Student: The target is the ferrous iron transporter FeoA-like domain-containing protein from Phocaeicola sartorii.

Target sequence: MKETNVKRRLSGGASPVPLSSLSVGEEAEIVGISRQCTGPQRRRLLDFGIVPGKKIKAVLQSAFGDTIGYFILGTVVGLRKEQAGLVFIKRDHE

Starting nanobody sequence: DVQLQESGGGLVQAGGSLRLSCAASGSFLGFLVVGWWRQAPGKEREFVARIFDGGLTELADSVKGRFTISIDSAENTLALQMNRLKPEDTAVYYCFAFDEKEYWGQGTQVTVSS

Co-folded model of the target and the binder:
Amino acid sequence: MKETNVKRRLSGGASPVPLSSLSVGEEAEIVGISRQCTGPQRRRLLDFGIVPGKKIKAVLQSAFGDTIGYFILGTVVGLRKEQAGLVFIKRDHE
Amino acid sequence: DVQLQESGGGLVQAGGSLRLSCAASGSFLGFLVVGWWRQAPGKEREFVARIFDGGLTELADSVKGRFTISIDSAENTLALQMNRLKPEDTAVYYCFAFDEKEYWGQGTQVTVSS
Repeated sequence: MKETNVKRRLSGGASPVPLSSLSVGEEAEIVGISRQCTGPQRRRLLDFGIVPGKKIKAVLQSAFGDTIGYFILGTVVGLRKEQAGLVFIKRDHE
Repeated sequence: DVQLQESGGGLVQAGGSLRLSCAASGSFLGFLVVGWWRQAPGKEREFVARIFDGGLTELADSVKGRFTISIDSAENTLALQMNRLKPEDTAVYYCFAFDEKEYWGQGTQVTVSS
């Protein structure tokens, strides 16, 4: 059980975390894309199937660690950490 | 930064109903999560109900069947309808919103007398 410095202790209902925090081998459910992500970038994420309710799994990381490969809708999509940081997830049992 | 303000708290007899409202200084549309938490004296703040972007709702087991959460987009308010209230529902109720970071209201007191 984790406690955040930003907030008091919470019982249940943990807040979403960035997709970029998902380690290789982990799977999560997409909550959504931050409203800060707009325009063509947002559309591309939606086209990849990055929509609420879909499962996504981190499956590989580039040699320099600036790009993570995610498995979604039967394909692997590479996202830079900055872009993945605007996608939010909840881990299983949240 | 978004400012949240709760209203609608008060004293009610067990079995009664209350409707809480939360107004935001900006739009509730586009938040990834909006919802309600509560804190009783001497206890940790606990989850009550939330709505995710896209409309999915979740309620704590202790309030399922009694509480309903909704957004009124025309008035830009988040509501919590509380029916069949019990003394154990007595708490300060906090409005909550999340996009990248958490936003909390100042709270409204709900007291359910037996």

Tutor: All structures and outcomes here come from computation, not from experiment.

Student: Numbering each chain sequentially, what happens with the binder substitutions F to W at position 52 and E to Q at position 102?

Tutor: The design is expected to be a much weaker binder than the start, which remains our template, the best design so far. F52 in CDR2 grazes target V31 and K90, while E102 in CDR3 lies against target K7 and hydrogen-bonds to S15. Tryptophan adds bulk and glutamine removes a negative charge near a lysine. Either could matter, but the variant has no reliably modelled position on the target.

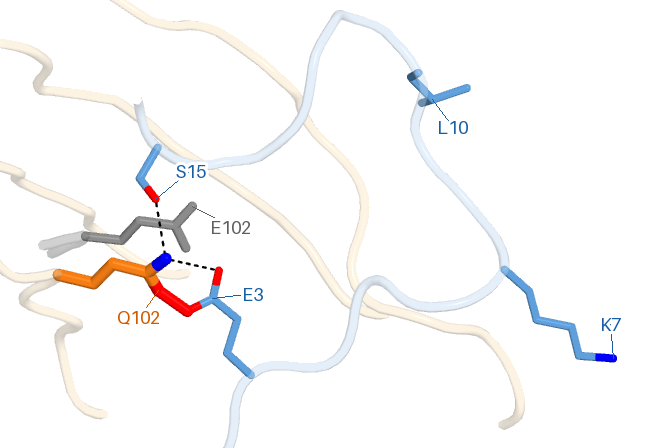
E to Q at position 102 near target K7 and S15, with the old side chain gray, the new one orange and target residues blue. Here and below, any dashes link polar atoms that lie close in one sampled model; some don't hold up in repeat predictions, and the text doesn't count them.

Student: What about G to F at position 30 and D to N at position 53?

Tutor: A large predicted loss. G30 in CDR1 only brushes target R35, and D53 in CDR2 has no consistent contact, so the old contacts explain little and the new ones are uncertain. Perhaps CDR1 cannot accommodate a rigid ring here.

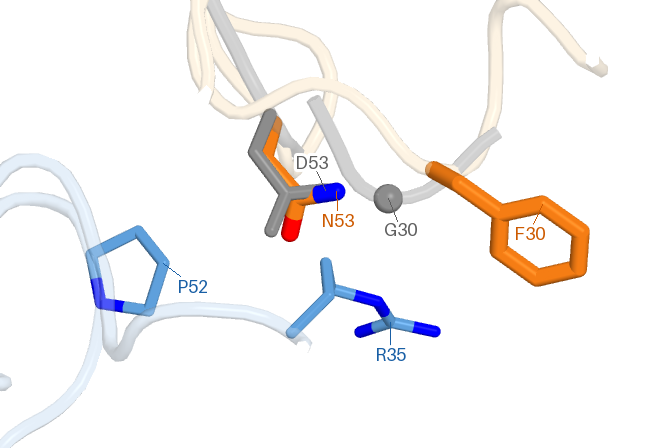
G to F at position 30 and D to N at position 53, with target R35 and P52.

Student: And D to G at position 53 with D to E at position 99?

Tutor: This too is expected to be a far weaker binder. D99 in CDR3 hydrogen-bonds to target S34 and the backbone of R35, and forms a salt bridge with R35. Glutamate keeps the charge but reaches one carbon farther, which may spoil that geometry. The variant cannot be placed reliably, though, and glycine at 53 could also contribute.

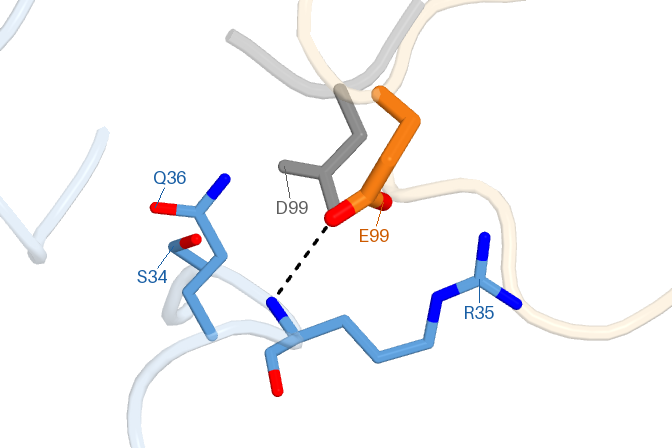
D to E at position 99, beside target S34, R35 and Q36.

Student: How do G to L at position 30, D to S at position 53 and E to L at position 100 fare?

Tutor: They give a predicted gain, and this design becomes the template. L30 brushes target R35 as glycine does, and S53 comes just within reach of target V31 and P52. In CDR3, L100 gives up glutamate's hydrogen bond to target S34, still rests against S34 and F88, and adds Q36.

Elsewhere, binder W37, F96 and W104 gain contact with target A14. Binder S27 and F47 lose backbone hydrogen bonds to target R35 and S11 respectively, and binder R45 leaves target L10. No single substitution can take the credit.

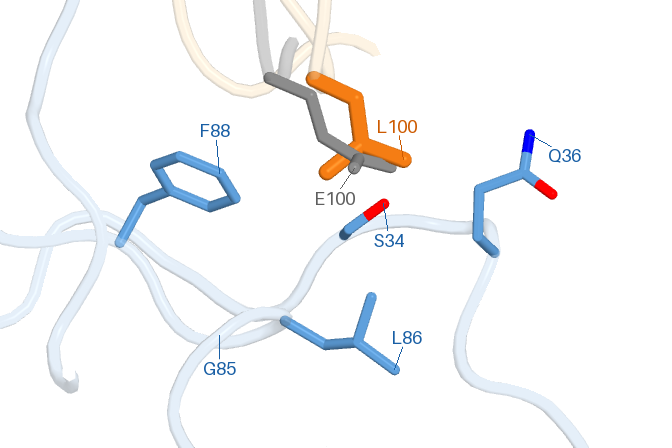
E to L at position 100, with target S34, Q36 and F88.

Student: From that template, what do L to W at position 32 and E to T at position 102 do?

Tutor: The predicted loss is large. L32 in CDR1 nestles against target G32, S34 and F88, where tryptophan may be too big. Threonine might also miss the hydrogen bond from E102 to target S15. Both are inferences, since the new complex is uncertain.

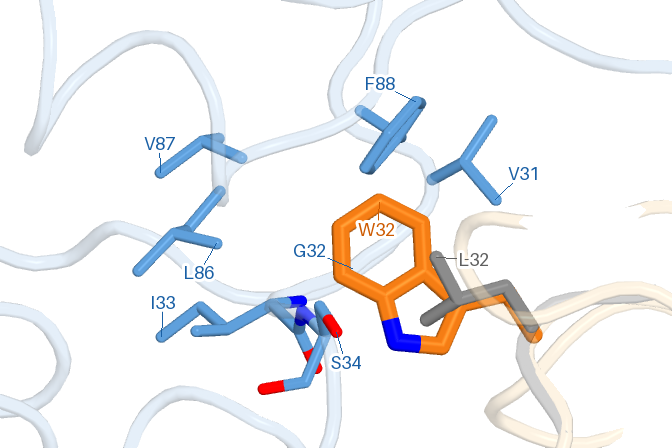
L to W at position 32, laid onto the template's pose near target G32, S34 and F88.

Student: What about R to T at position 50 and G to M at position 54?

Tutor: That is expected to be a weaker binder. Both sit in CDR2. R50 lightly touches target G13 and A14, whereas the shorter T50 has no lasting contact. M54 settles against target P52, which glycine only skims, so added nonpolar contact does not guarantee a better design.

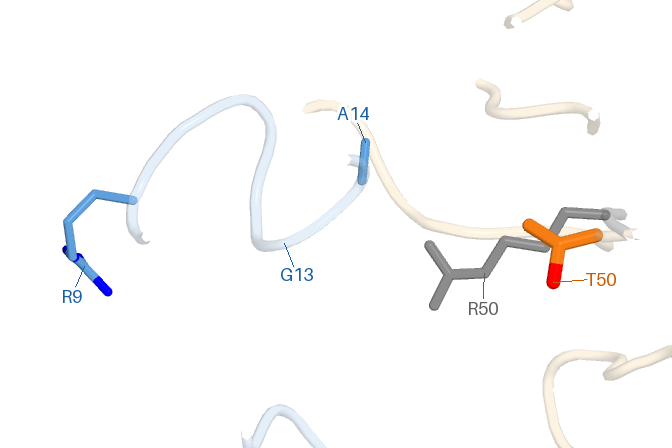
R to T at position 50, with target R9, G13 and A14.

Student: And L to G at position 32 with R to F at position 50?

Tutor: A large predicted loss. Glycine removes the side chain that meets target G32, S34 and F88, and phenylalanine offers no side-chain hydrogen bonds to the target backbone at G13 and A14. With no dependable model of the complex, either explanation remains possible.

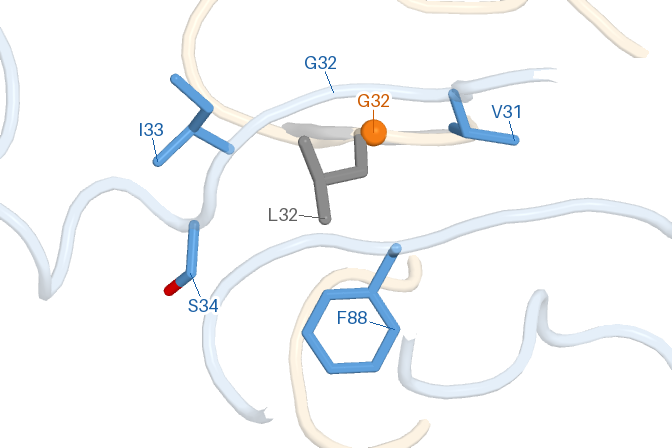
L to G at position 32, laid onto the template's pose beside target G32, S34 and F88.

Student: What comes of F to L at position 96 and L to E at position 100?

Tutor: The design is expected to be a stronger binder, and both substitutions enter the template. The restored E100 regains its hydrogen bond to target S34 and stays against F88. L96, at the base of CDR3, loses phenylalanine's contact with target A14, which binder W37 and W104 also leave. Instead, binder F47 and R50 lie against target G13, and R50 hydrogen-bonds to the backbone of target A14. This target loop may sit better beside the smaller residue, but that cannot be separated from the return of glutamate.

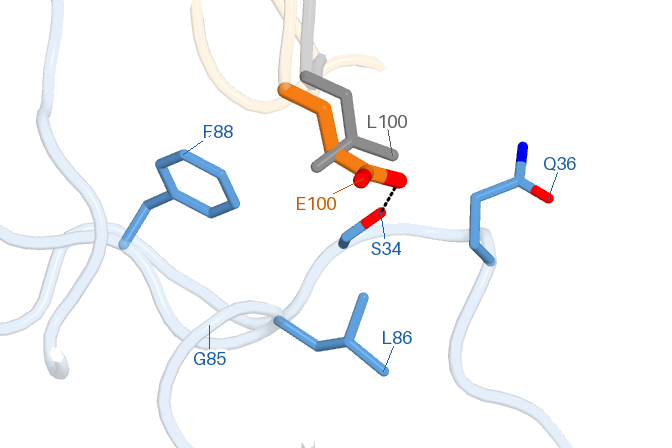
L to E at position 100, near target S34, Q36 and F88.

Student: How about L to S at position 30 and E to N at position 102?

Tutor: A predicted gain, making this the template. S30 hydrogen-bonds to target R35, which leucine hardly reaches; a small hydroxyl plausibly suits that polar neighbor. N102 keeps the hydrogen bond to target S15, with less close packing. In the framework, E44 now meets target R9, and R45 regains target L10 and forms a backbone hydrogen bond with S11. Either substitution, or both, could be responsible.

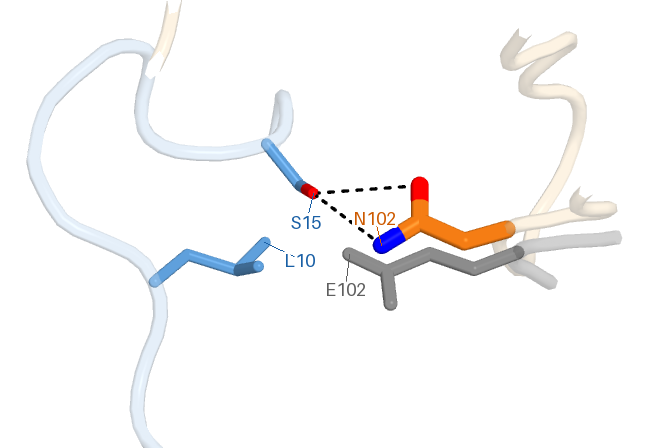
E to N at position 102, with target L10 and S15.

Student: What happens with R to K at position 50, F to L at position 98 and D to R at position 99?

Tutor: This is expected to be a much weaker binder. The new arrangement is uncertain, but the template suggests reasons. Lysine may not reproduce R50's hydrogen bonds to the target backbone at G13 and A14. Leucine offers less surface than the F98 ring in CDR3, which covers target S15, P16 and F88. Arginine at 99 replaces the salt-bridge partner of target R35 with a like charge.

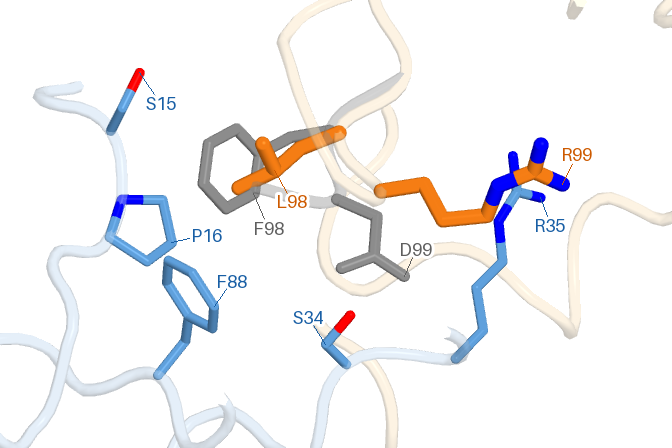
D to R at position 99 and F to L at position 98, laid onto the template's pose near target P16, R35 and F88.

Student: And E to L at position 100 with N to Y at position 102?

Tutor: Together they bring a large predicted loss. L100 again trades the hydrogen bond to target S34 for contact with Q36, while Y102 still hydrogen-bonds to target S15. Binder L32 gains target S34 and binder W37 gains target L10, but W37 and F47 leave target G13, and binder R45 leaves L10. Since L100 also appears in an improved design, tyrosine's bulk or the combination may be disturbing the framework's fit.

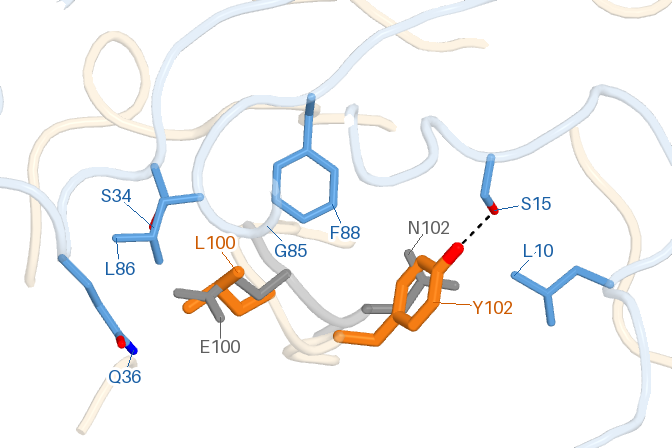
E to L at position 100 and N to Y at position 102, with target S15, S34, Q36 and F88.

Student: What do V to R at position 33 and R to A at position 50 give?

Tutor: A far weaker binder is expected. R33 in CDR1 keeps valine's contact with target P16 and adds a hydrogen bond to the backbone of A14. However, A50 loses arginine's bonds to target G13 and A14, and binder E44 and R45 let go of target R9 through S11. The new arginine apparently cannot stand in for the old one.

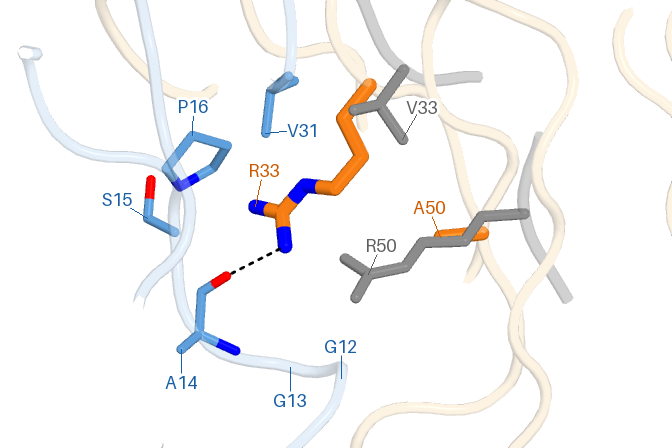
V to R at position 33 and R to A at position 50, near target G13, A14 and P16.

Student: What about L to R at position 32 and L to M at position 56?

Tutor: A large predicted loss. L32 rests against target G32 and F88, a nonpolar patch that probably suits a long, charged side chain poorly. L56 in CDR2 only skims target E29 and K90. That makes position 32 the likelier cause, although there is no trustworthy placement to confirm it.

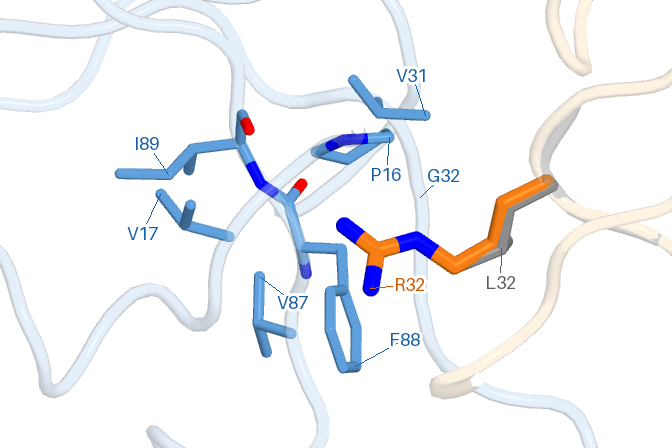
L to R at position 32, laid onto the template's pose by target V31, G32 and F88.

Student: And L to F at position 32, G to N at position 54 and F to W at position 98?

Tutor: The design is expected to be a much weaker binder. L32 and F98 both lean on target F88, so enlarging both may crowd it. Replacing G54, near target P52, could also restrict the CDR2 backbone. The variant's own contacts are unresolved.

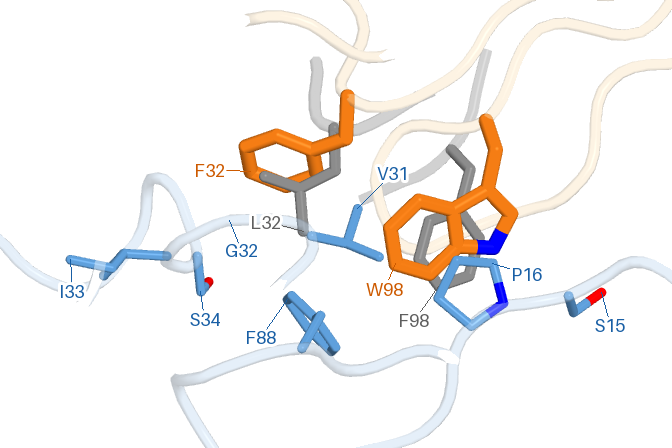
L to F at position 32 and F to W at position 98, with target P16, G32 and F88.

Student: How do S to G at position 53, D to I at position 99 and N to I at position 102 fare?

Tutor: They produce a predicted loss. In the template, S53 hydrogen-bonds to the backbone of target V31, D99 engages target S34 and R35, and N102 bonds to target S15. None of the replacements has a polar side chain, which may be why the binder is modelled in a different pose. There, G53 grazes target Q61, S62 and A63, I99 grazes target T67 and G78, and I102 has no consistent partner.

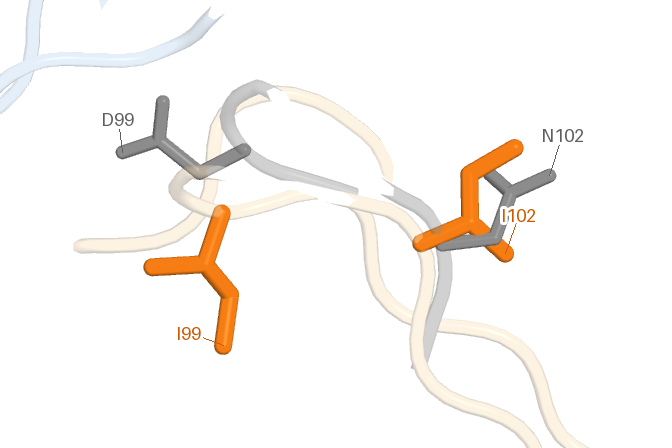
D to I at position 99 and N to I at position 102, with the old binder laid onto the new pose and no target residue close enough to draw.

Student: What about F to E at position 52, S to W at position 53 and N to F at position 102?

Tutor: The predicted loss is large. The template's F52 ring lies against target V31 and K90, a surface glutamate would probably cover less well. The aromatic replacements remove the small polar groups that bond to target V31 and S15. No reliable complex emerges to distinguish these effects.

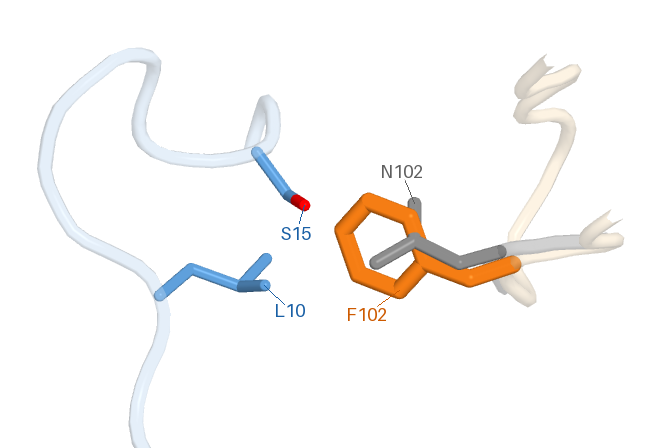
N to F at position 102, laid onto the template's pose near target L10 and S15.

Student: Which design is best overall?

Tutor: It is the template carrying G to S at position 30, D to S at position 53, F to L at position 96 and E to N at position 102. It is expected to be a much stronger binder than the start, and its interface is confidently predicted.

Final sequence: DVQLQESGGGLVQAGGSLRLSCAASGSFLSFLVVGWWRQAPGKEREFVARIFSGGLTELADSVKGRFTISIDSAENTLALQMNRLKPEDTAVYYCLAFDEKNYWGQGTQVTVSS

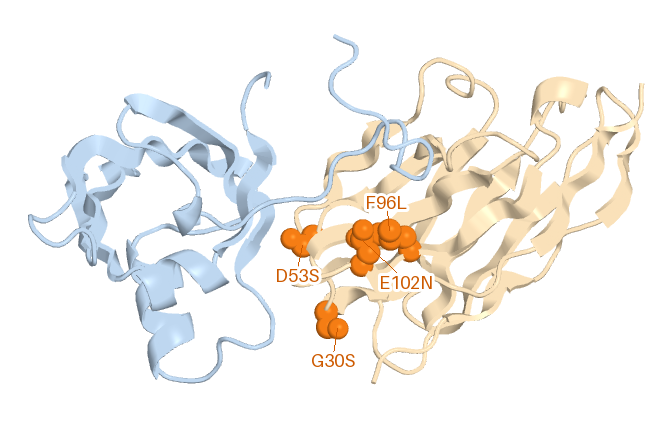
The whole final complex, with the target pale blue, the binder pale orange and side chains that differ from the start as orange spheres.

Student: What does this target want from a binder?

Tutor: The predictions favor nonpolar side chains of the present sizes, binder L32, V33 and F98, over the patch formed by target P16, G32 and F88. Around target S34 and R35, they favor aspartate at 99, supported by E100, F31 and a small polar S30. The target loop from R9 to S15 lies along binder W37, E44, R45, F47 and W104, with arginine at 50 bonding to its backbone and a compact asparagine at 102 bonding to S15. In CDR2, aromatic F52 and small S53 meet target V31, while acidic E58 pairs with target K90.

The predictions argue against enlarging, removing or charging the side chain at 32, replacing R50, F52, F98 or D99, or putting an aromatic ring at 102. Because every design changes several residues together, these preferences are inferred from combinations, and each is less certain alone.